The target is a winged helix-turn-helix transcriptional regulator from Actinomycetes.

Target sequence: MSEVERSSQIEECRRIAASWTPVLHALANEERLLIALWLAGSECTVRELEQVTGLRQSLVSYHLQALRKAGLVSASPVGRSNQYRLAHAKLDQLATLIGNLEPETD

Starting minibinder sequence: QESFEELRDEFLEMMRERAADLFEEFYETGDVDEDDFAERFFSRNDEEIDAHIEEMAEKEGGEDDEEATDDLYDEYFDAIEEIIEELFEEFQNQ

Computed backbone of the complex, before any changes:
Amino acid sequence: MSEVERSSQIEECRRIAASWTPVLHALANEERLLIALWLAGSECTVRELEQVTGLRQSLVSYHLQALRKAGLVSASPVGRSNQYRLAHAKLDQLATLIGNLEPETD
Amino acid sequence: QESFEELRDEFLEMMRERAADLFEEFYETGDVDEDDFAERFFSRNDEEIDAHIEEMAEKEGGEDDEEATDDLYDEYFDAIEEIIEELFEEFQNQ
Repeated sequence: MSEVERSSQIEECRRIAASWTPVLHALANEERLLIALWLAGSECTVRELEQVTGLRQSLVSYHLQALRKAGLVSASPVGRSNQYRLAHAKLDQLATLIGNLEPETD
Repeated sequence: QESFEELRDEFLEMMRERAADLFEEFYETGDVDEDDFAERFFSRNDEEIDAHIEEMAEKEGGEDDEEATDDLYDEYFDAIEEIIEELFEEFQNQ
């Protein structure tokens, strides 16, 4: 492997780490992980998530915005409310990334 | 009577003062994580934020519109997060 090829591989690893670190950081919070686990079973409004978490609307909204900025949650209007859901495509990409860290068994 | 924007700006200024006060408390711990700080800040001020946003939604005639209320939360959250980011930048530059 040439020095140019090695430098190119290092830059690619840095790019991947930089792009995924914010996603992992968003999940590294107990309340945000709880919200994500609950959304895996059904879509929810903010009011429903207040009941699940026991948090007031401001703190639920804070956590939802953090998850949304990380691309882990999306919202769509239903009637006069927003329904929040997991971004399963993003989670599938994360699972693939994590899986690629394991060495193959012989 | 104060405009929507004047009321918003006054509330955000109060939030800035409270964020500065909380930051001073956290300075003595020596290990201030911005995400932990923000969560603590919103937890301490959740009742006043909710009450203010409810009042602002009422002034727009949308207090029964949960989608519009969610948009107000996003707007205020973005502004408060920017305030918190500025505090952390000032600390790191000293």

However plausible, all structures and binding effects described here are computed predictions, not measurements.

## Mutant 1

The mutation is E to W at position 81, in binder helix 3, where the glutamate forms a salt bridge with target K69. The variant's predicted affinity comes out far behind that of the starting design, which remains the incumbent. No reliable binding pose emerges, perhaps because the bulky indole is hard to accommodate here.

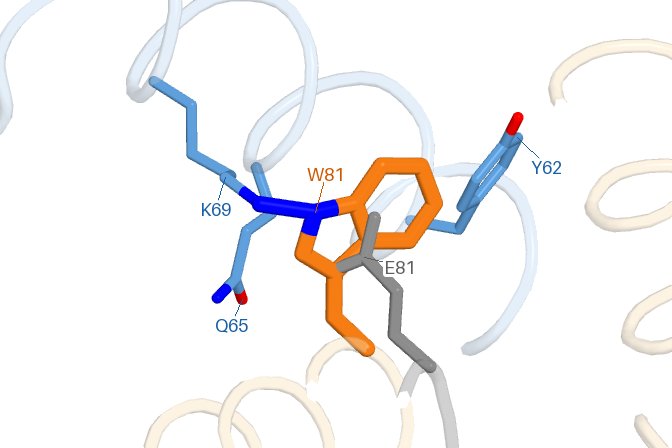
E to W at position 81, with the old side chain gray, the new one orange, and target Y62, Q65 and K69 blue. Throughout, dashed lines are the polar contacts of just the one model drawn; the discussion ignores those that don't recur across predictions.

## Mutant 2

D to L at position 70 replaces a helix 3 aspartate that hydrogen-bonds to target N82. After this mutation, the predicted affinity is lower. The leucine rests against target V46 and N82, and binder D46 gains a salt bridge with target R56, but these apparently cannot make up for losing the carboxylate and its hydrogen bond.

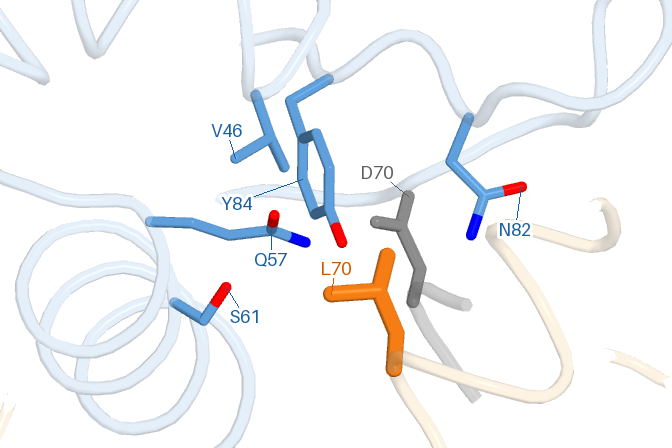
D to L at position 70, with target V46, Q57, S61, N82 and Y84.

## Mutant 3

D to N at position 65 neutralizes a binder loop residue that only grazes target R80. The substitution reduces predicted affinity, and the mutant cannot be placed on the target with confidence. So marginal a contact does not explain the loss, although the charge may matter to the loop.

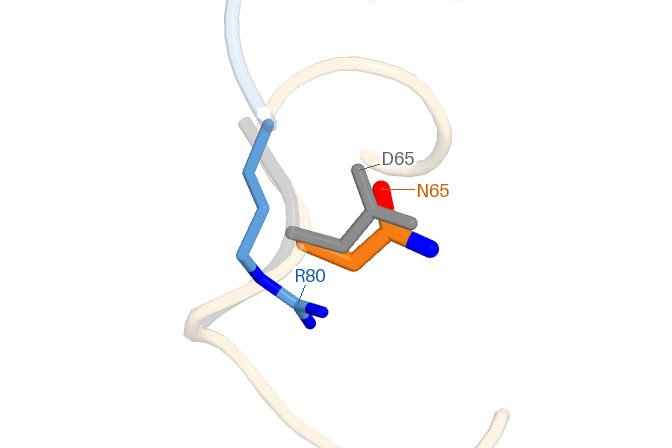
D to N at position 65, overlaid on the incumbent's pose, with target R80.

## Mutant 4

D to I at position 70 exchanges the aspartate bonded to target N82 for a β-branched hydrophobic residue. The modelled interaction loses much of its strength against the incumbent. The pose is uncertain, but isoleucine cannot supply the side-chain hydrogen bond, and its branching may fit this helical site poorly.

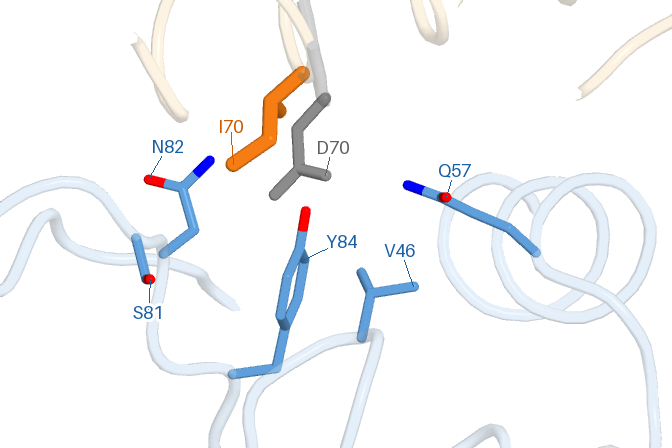
D to I at position 70, overlaid on the incumbent's pose, with target V46, Q57, S81, N82 and Y84.

## Mutant 5

D to T at position 64 alters a loop residue whose backbone hydrogen-bonds to target R80. The mutation is predicted to make for a worse binder. The threonine keeps no consistent contact with the target, suggesting that the loop shifts and gives up a useful hold on R80.

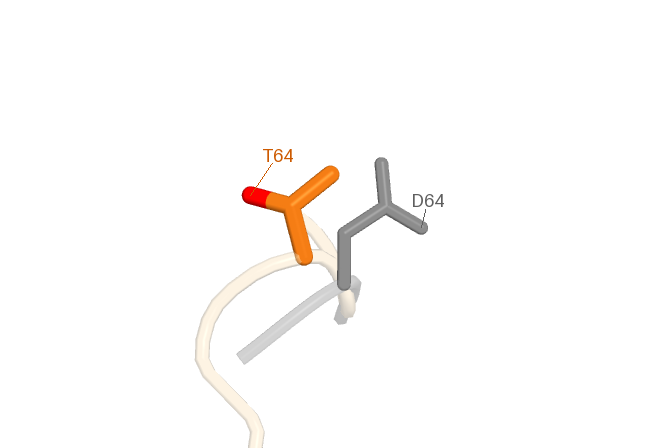
D to T at position 64, with the incumbent overlaid on the new pose and no target residue near enough to draw.

## Mutant 6

Y to T at position 73 removes a helix 3 aromatic ring that lies against target Q57, S58 and S61. The computation suggests much poorer binding. No dependable pose is found; threonine is probably too small to cover this stretch of target helix.

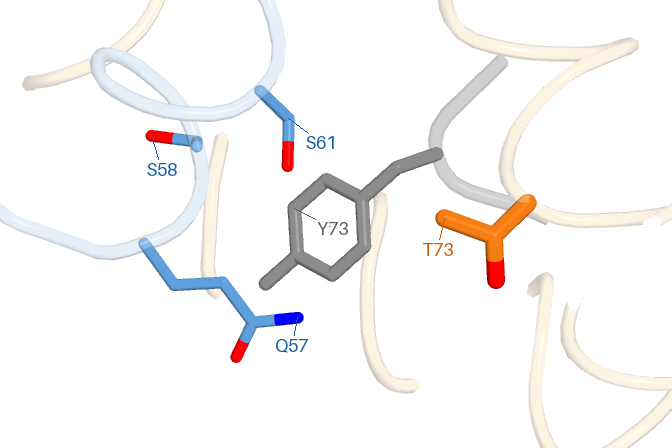
Y to T at position 73, with target Q57, S58 and S61.

## Mutant 7

D to E at position 70 adds a methylene to the side chain that hydrogen-bonds to target N82. This variant comes out ahead in predicted affinity and becomes the incumbent. The glutamate packs against target V46 and N82 and hydrogen-bonds to N82 and Y84, while binder D35 loses its hydrogen bond to target Y62. The longer chain plausibly adds nonpolar contact while carrying the carboxylate to polar partners on the target strand.

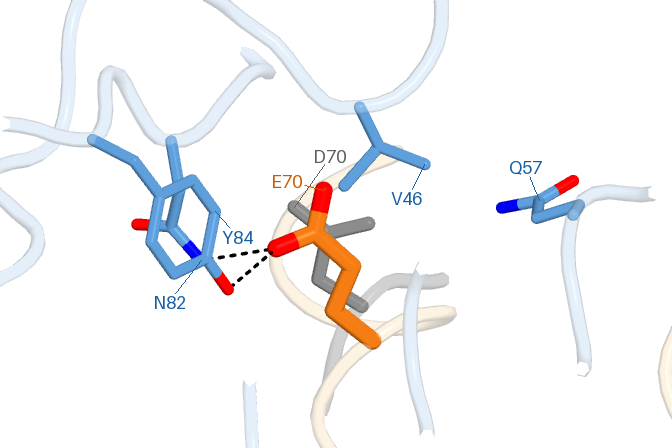
D to E at position 70, with target V46, Q57, N82 and Y84.

## Mutant 8

Y to S at position 73 puts a small polar residue in place of the ring covering target Q57, S58 and S61. Afterward, the computed affinity is far lower. Serine makes no stable target contact. Since both serine and threonine retain a hydroxyl, the tyrosine's value probably lies in its ring and reach.

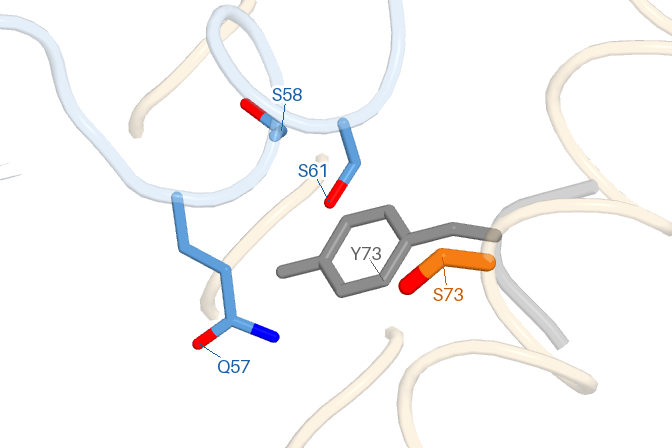
Y to S at position 73, with target Q57, S58 and S61.

## Mutant 9

I to L at position 49 reshapes a helix 2 side chain that sits against target S58. The substitution is roughly neutral for predicted affinity and is not retained. Leucine keeps the contact, so the isomers seem interchangeable; a new hydrogen bond from binder E39 to target H63 brings no evident benefit.

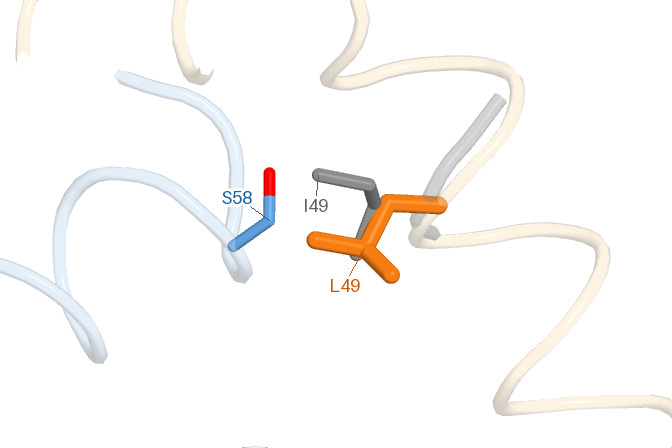
I to L at position 49, with target S58.

## Mutant 10

E to A at position 67 shortens a helix 3 residue that contacts target N82 and shares a backbone-to-backbone hydrogen bond with target R80. The modelled interaction gains strength, and A67 joins E70 in the incumbent. The backbone bond survives, while the N82 contact disappears, as does packing of binder E66 and E70 against target S81 and N82, respectively. These losses do not account for the gain, which may reflect alanine's preference for helices.

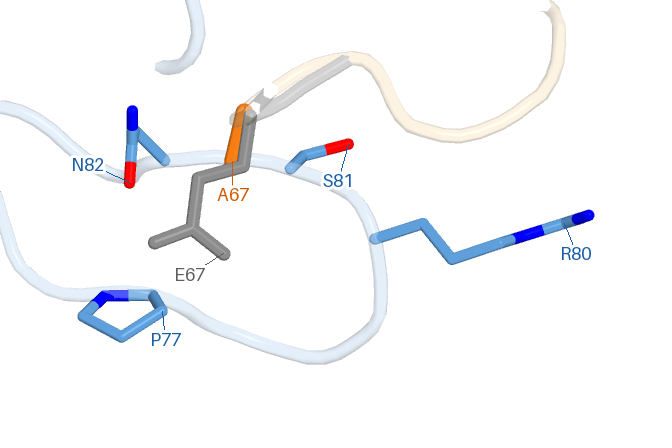
E to A at position 67, with target P77, R80, S81 and N82.

## Mutant 11

D to I at position 65 places a hydrophobic residue in the loop, where aspartate brushes target R80. This makes for a far worse binder in the prediction. Isoleucine also only brushes R80. Binder D35 and A38 gain contacts with target Y62, and binder E70 with target N82; binder E66 loses its hydrogen bond to target S81, and binder F77 its packing against target Q65. These mixed changes offer no clear cause, though the asparagine result also suggests that the loop prefers aspartate.

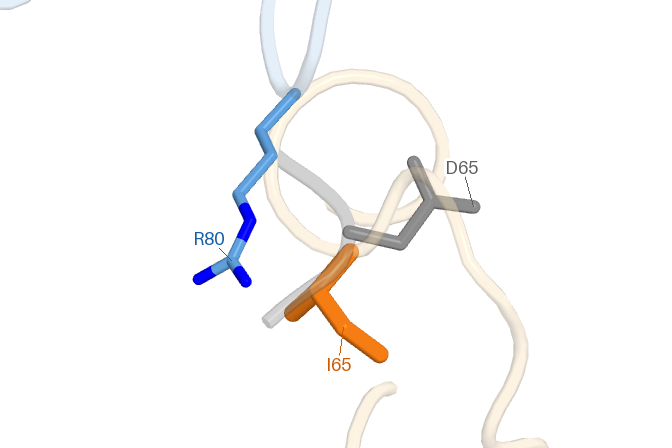
D to I at position 65, with target R80.

## Mutant 12

I to A at position 49 trims the side chain resting on target S58. The calculation points to poorer binding. Alanine scarcely reaches S58, and binder F77 loses contact with target Q65, so hydrophobic bulk here may support both local and neighboring packing.

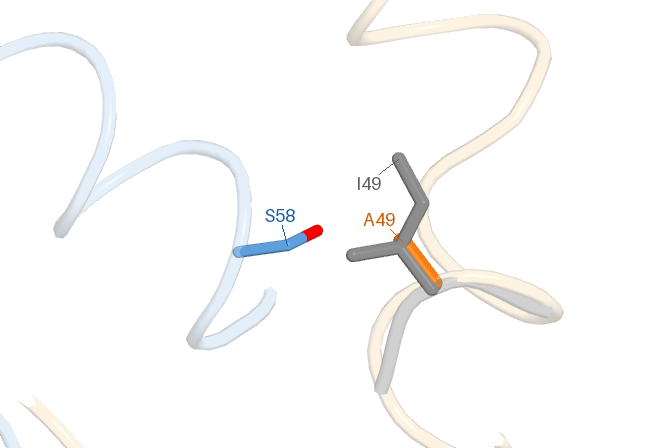
I to A at position 49, with target S58.

## Mutant 13

D to S at position 64 replaces a loop aspartate that, in the current incumbent, lies against target R80 and forms a salt bridge with it. Predicted affinity comes out about even, and the incumbent stands. Serine hydrogen-bonds to R80, which implies that a neutral polar contact can substitute for the charge pair.

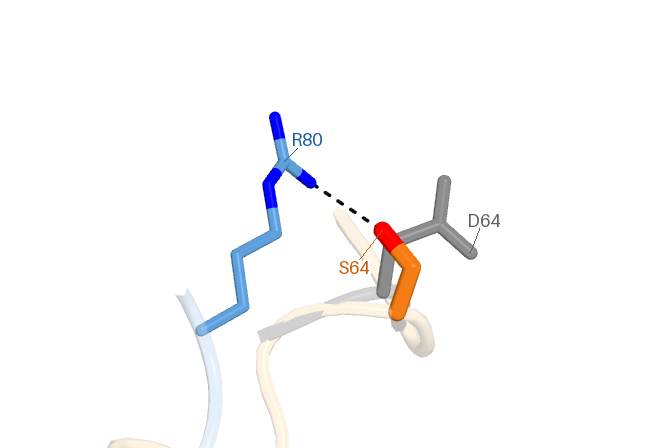
D to S at position 64, with target R80.

## Mutant 14

E to K at position 70 reverses the charge of a residue that packs against target V46 and Y84 and hydrogen-bonds to target N82 and Y84. After the reversal, expected affinity is much lower. No trustworthy pose is obtained. Lysine's ammonium group cannot accept hydrogen bonds and may be repelled by nearby target R68.

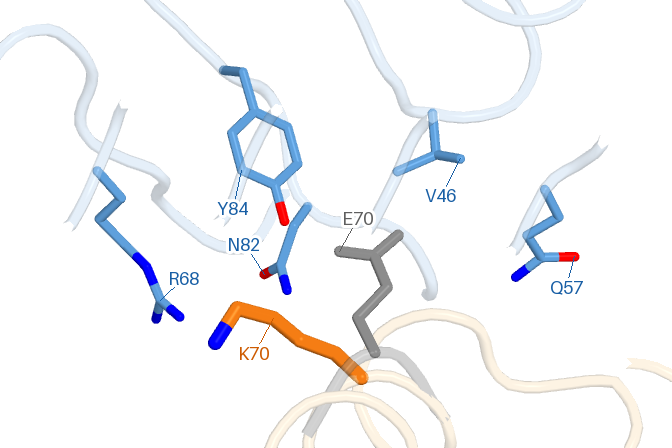
E to K at position 70, with target V46, Q57, R68, N82 and Y84.

## Mutant 15

D to R at position 64 puts a positive charge in place of the aspartate paired with target R80. The substitution is approximately neutral for computed affinity and is not carried forward. The new residue's backbone hydrogen-bonds to R80, and binder E63 takes over the salt bridge, probably compensating for the missing aspartate.

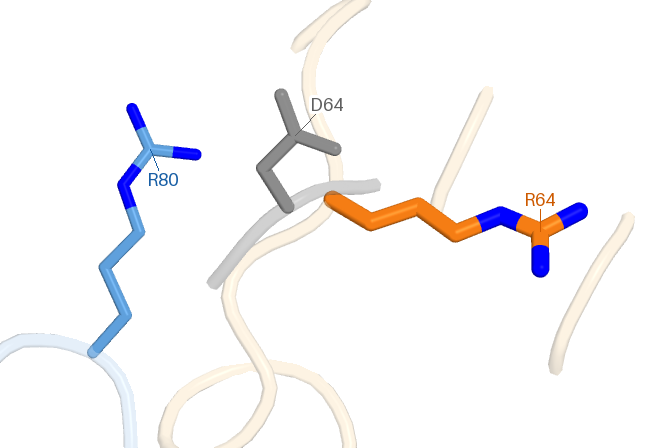
D to R at position 64, with target R80.

## Mutant 16

E to Q at position 81 swaps the acid paired with target K69 for a similarly sized amide. The modelled interaction keeps about the strength of the incumbent, which is retained. Glutamine lightly touches target Y62, with which binder D35 gains a hydrogen bond and binder A38 a packing contact. The salt bridge thus appears dispensable, pointing to bulk as the difficulty with tryptophan.

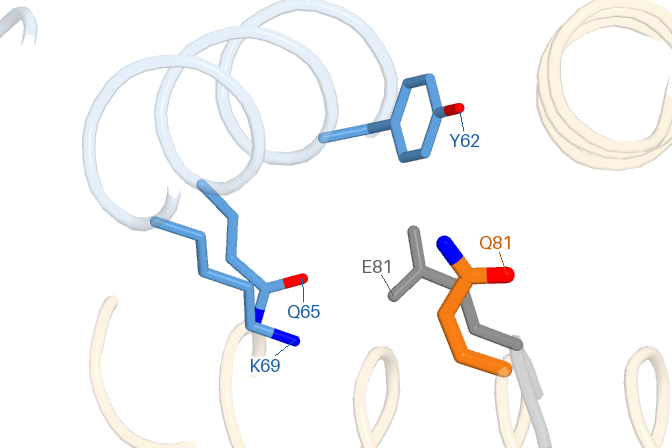
E to Q at position 81, with target Y62, Q65 and K69.

## Mutant 17

E to D at position 39 shortens a helix 2 acid that hydrogen-bonds to target N29 and leans on target H63. The mutation makes for a better predicted binder, and D39 joins A67 and E70 in the incumbent. Aspartate keeps the N29 bond, forms a salt bridge with target R32, and hydrogen-bonds to target Y62 through both side chain and backbone. The shorter chain seems to seat its carboxylate better among these partners.

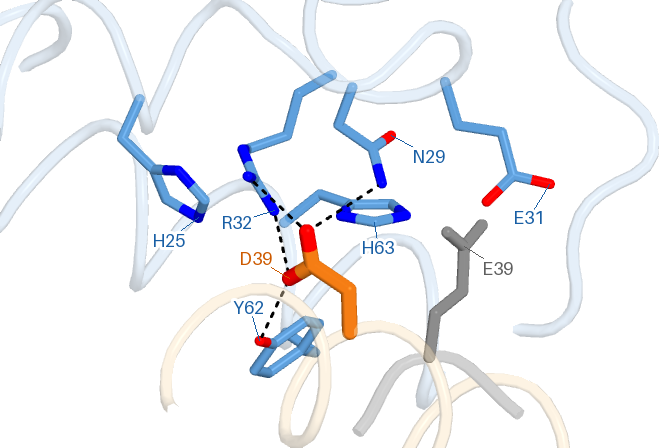
E to D at position 39, with target H25, N29, E31, R32, Y62 and H63.

## Mutant 18

I to L at position 49 is repeated in the new incumbent, where isoleucine still contacts target S58. The computation suggests essentially unchanged binding, and isoleucine stays. Leucine now only skims S58, while binder D50 trades packing against that serine for a hydrogen bond, changes that may offset one another.

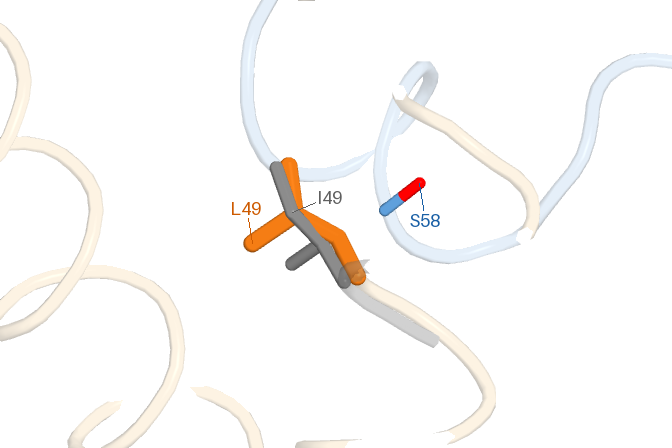
I to L at position 49, with target S58.

## Mutant 19

T to Y at position 69 enlarges a helix 3 residue in marginal contact with target Q57. Set against the incumbent, the variant's predicted affinity comes out behind. Tyrosine engages Q57 just as faintly, and binder D50 gains a hydrogen bond to target S58, so the contacts leave the decline unexplained.

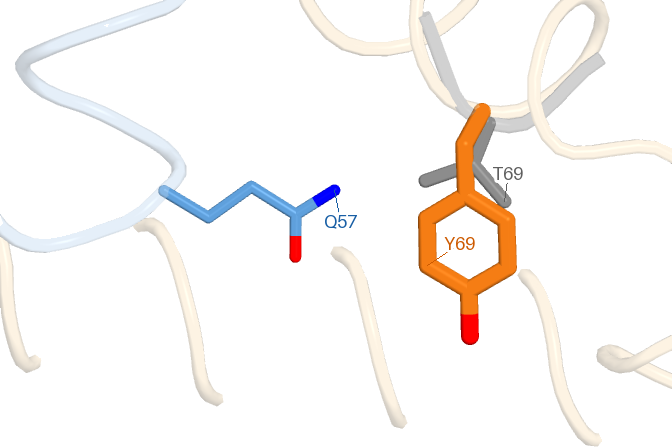
T to Y at position 69, with target Q57.

## Final design

The best design overall carries E to D at position 39, E to A at position 67 and D to E at position 70. It is predicted to bind far better than the starting design, with a confidently modelled interface.

Final sequence: QESFEELRDEFLEMMRERAADLFEEFYETGDVDEDDFADRFFSRNDEEIDAHIEEMAEKEGGEDDEAATEDLYDEYFDAIEEIIEELFEEFQNQ

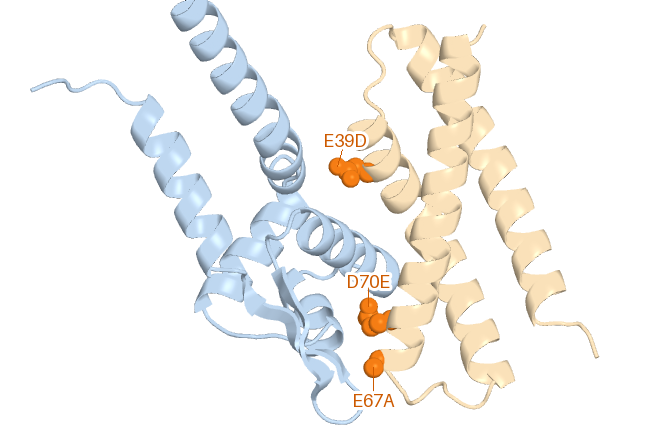
The final complex, with the target pale blue, the binder pale orange and side chains that differ from the start as orange spheres.

The predictions favor an acidic face across binder helices 2 and 3, with each acid's length suited to its site. Aspartate is preferred at position 39, facing target N29, R32 and Y62. Glutamate is preferred at 70, near target V46, N82 and Y84, although only its V46 contact persists in the final model. Binder E47, E66, D74 and D78, none tested by mutation, pair with target R56, R47, R68 and K69, respectively.

Packing is supplied by binder F42, I49, Y73 and F77, along the target helix that carries S58 and Y62. The models favor keeping the aromatic ring at 73, isoleucine or leucine at 49, and alanine at 67, whose backbone bonds to target R80. In the binder loop, aspartate is preferred at 65, while 64 tolerates the tested residues that stay in contact with target R80. Position 81 accepts glutamate or glutamine.

The predictions disfavor hydrophobic or positive side chains at binder position 70, small residues at 49 or 73, threonine at 64, asparagine or isoleucine at 65, and large aromatics at 69 or 81.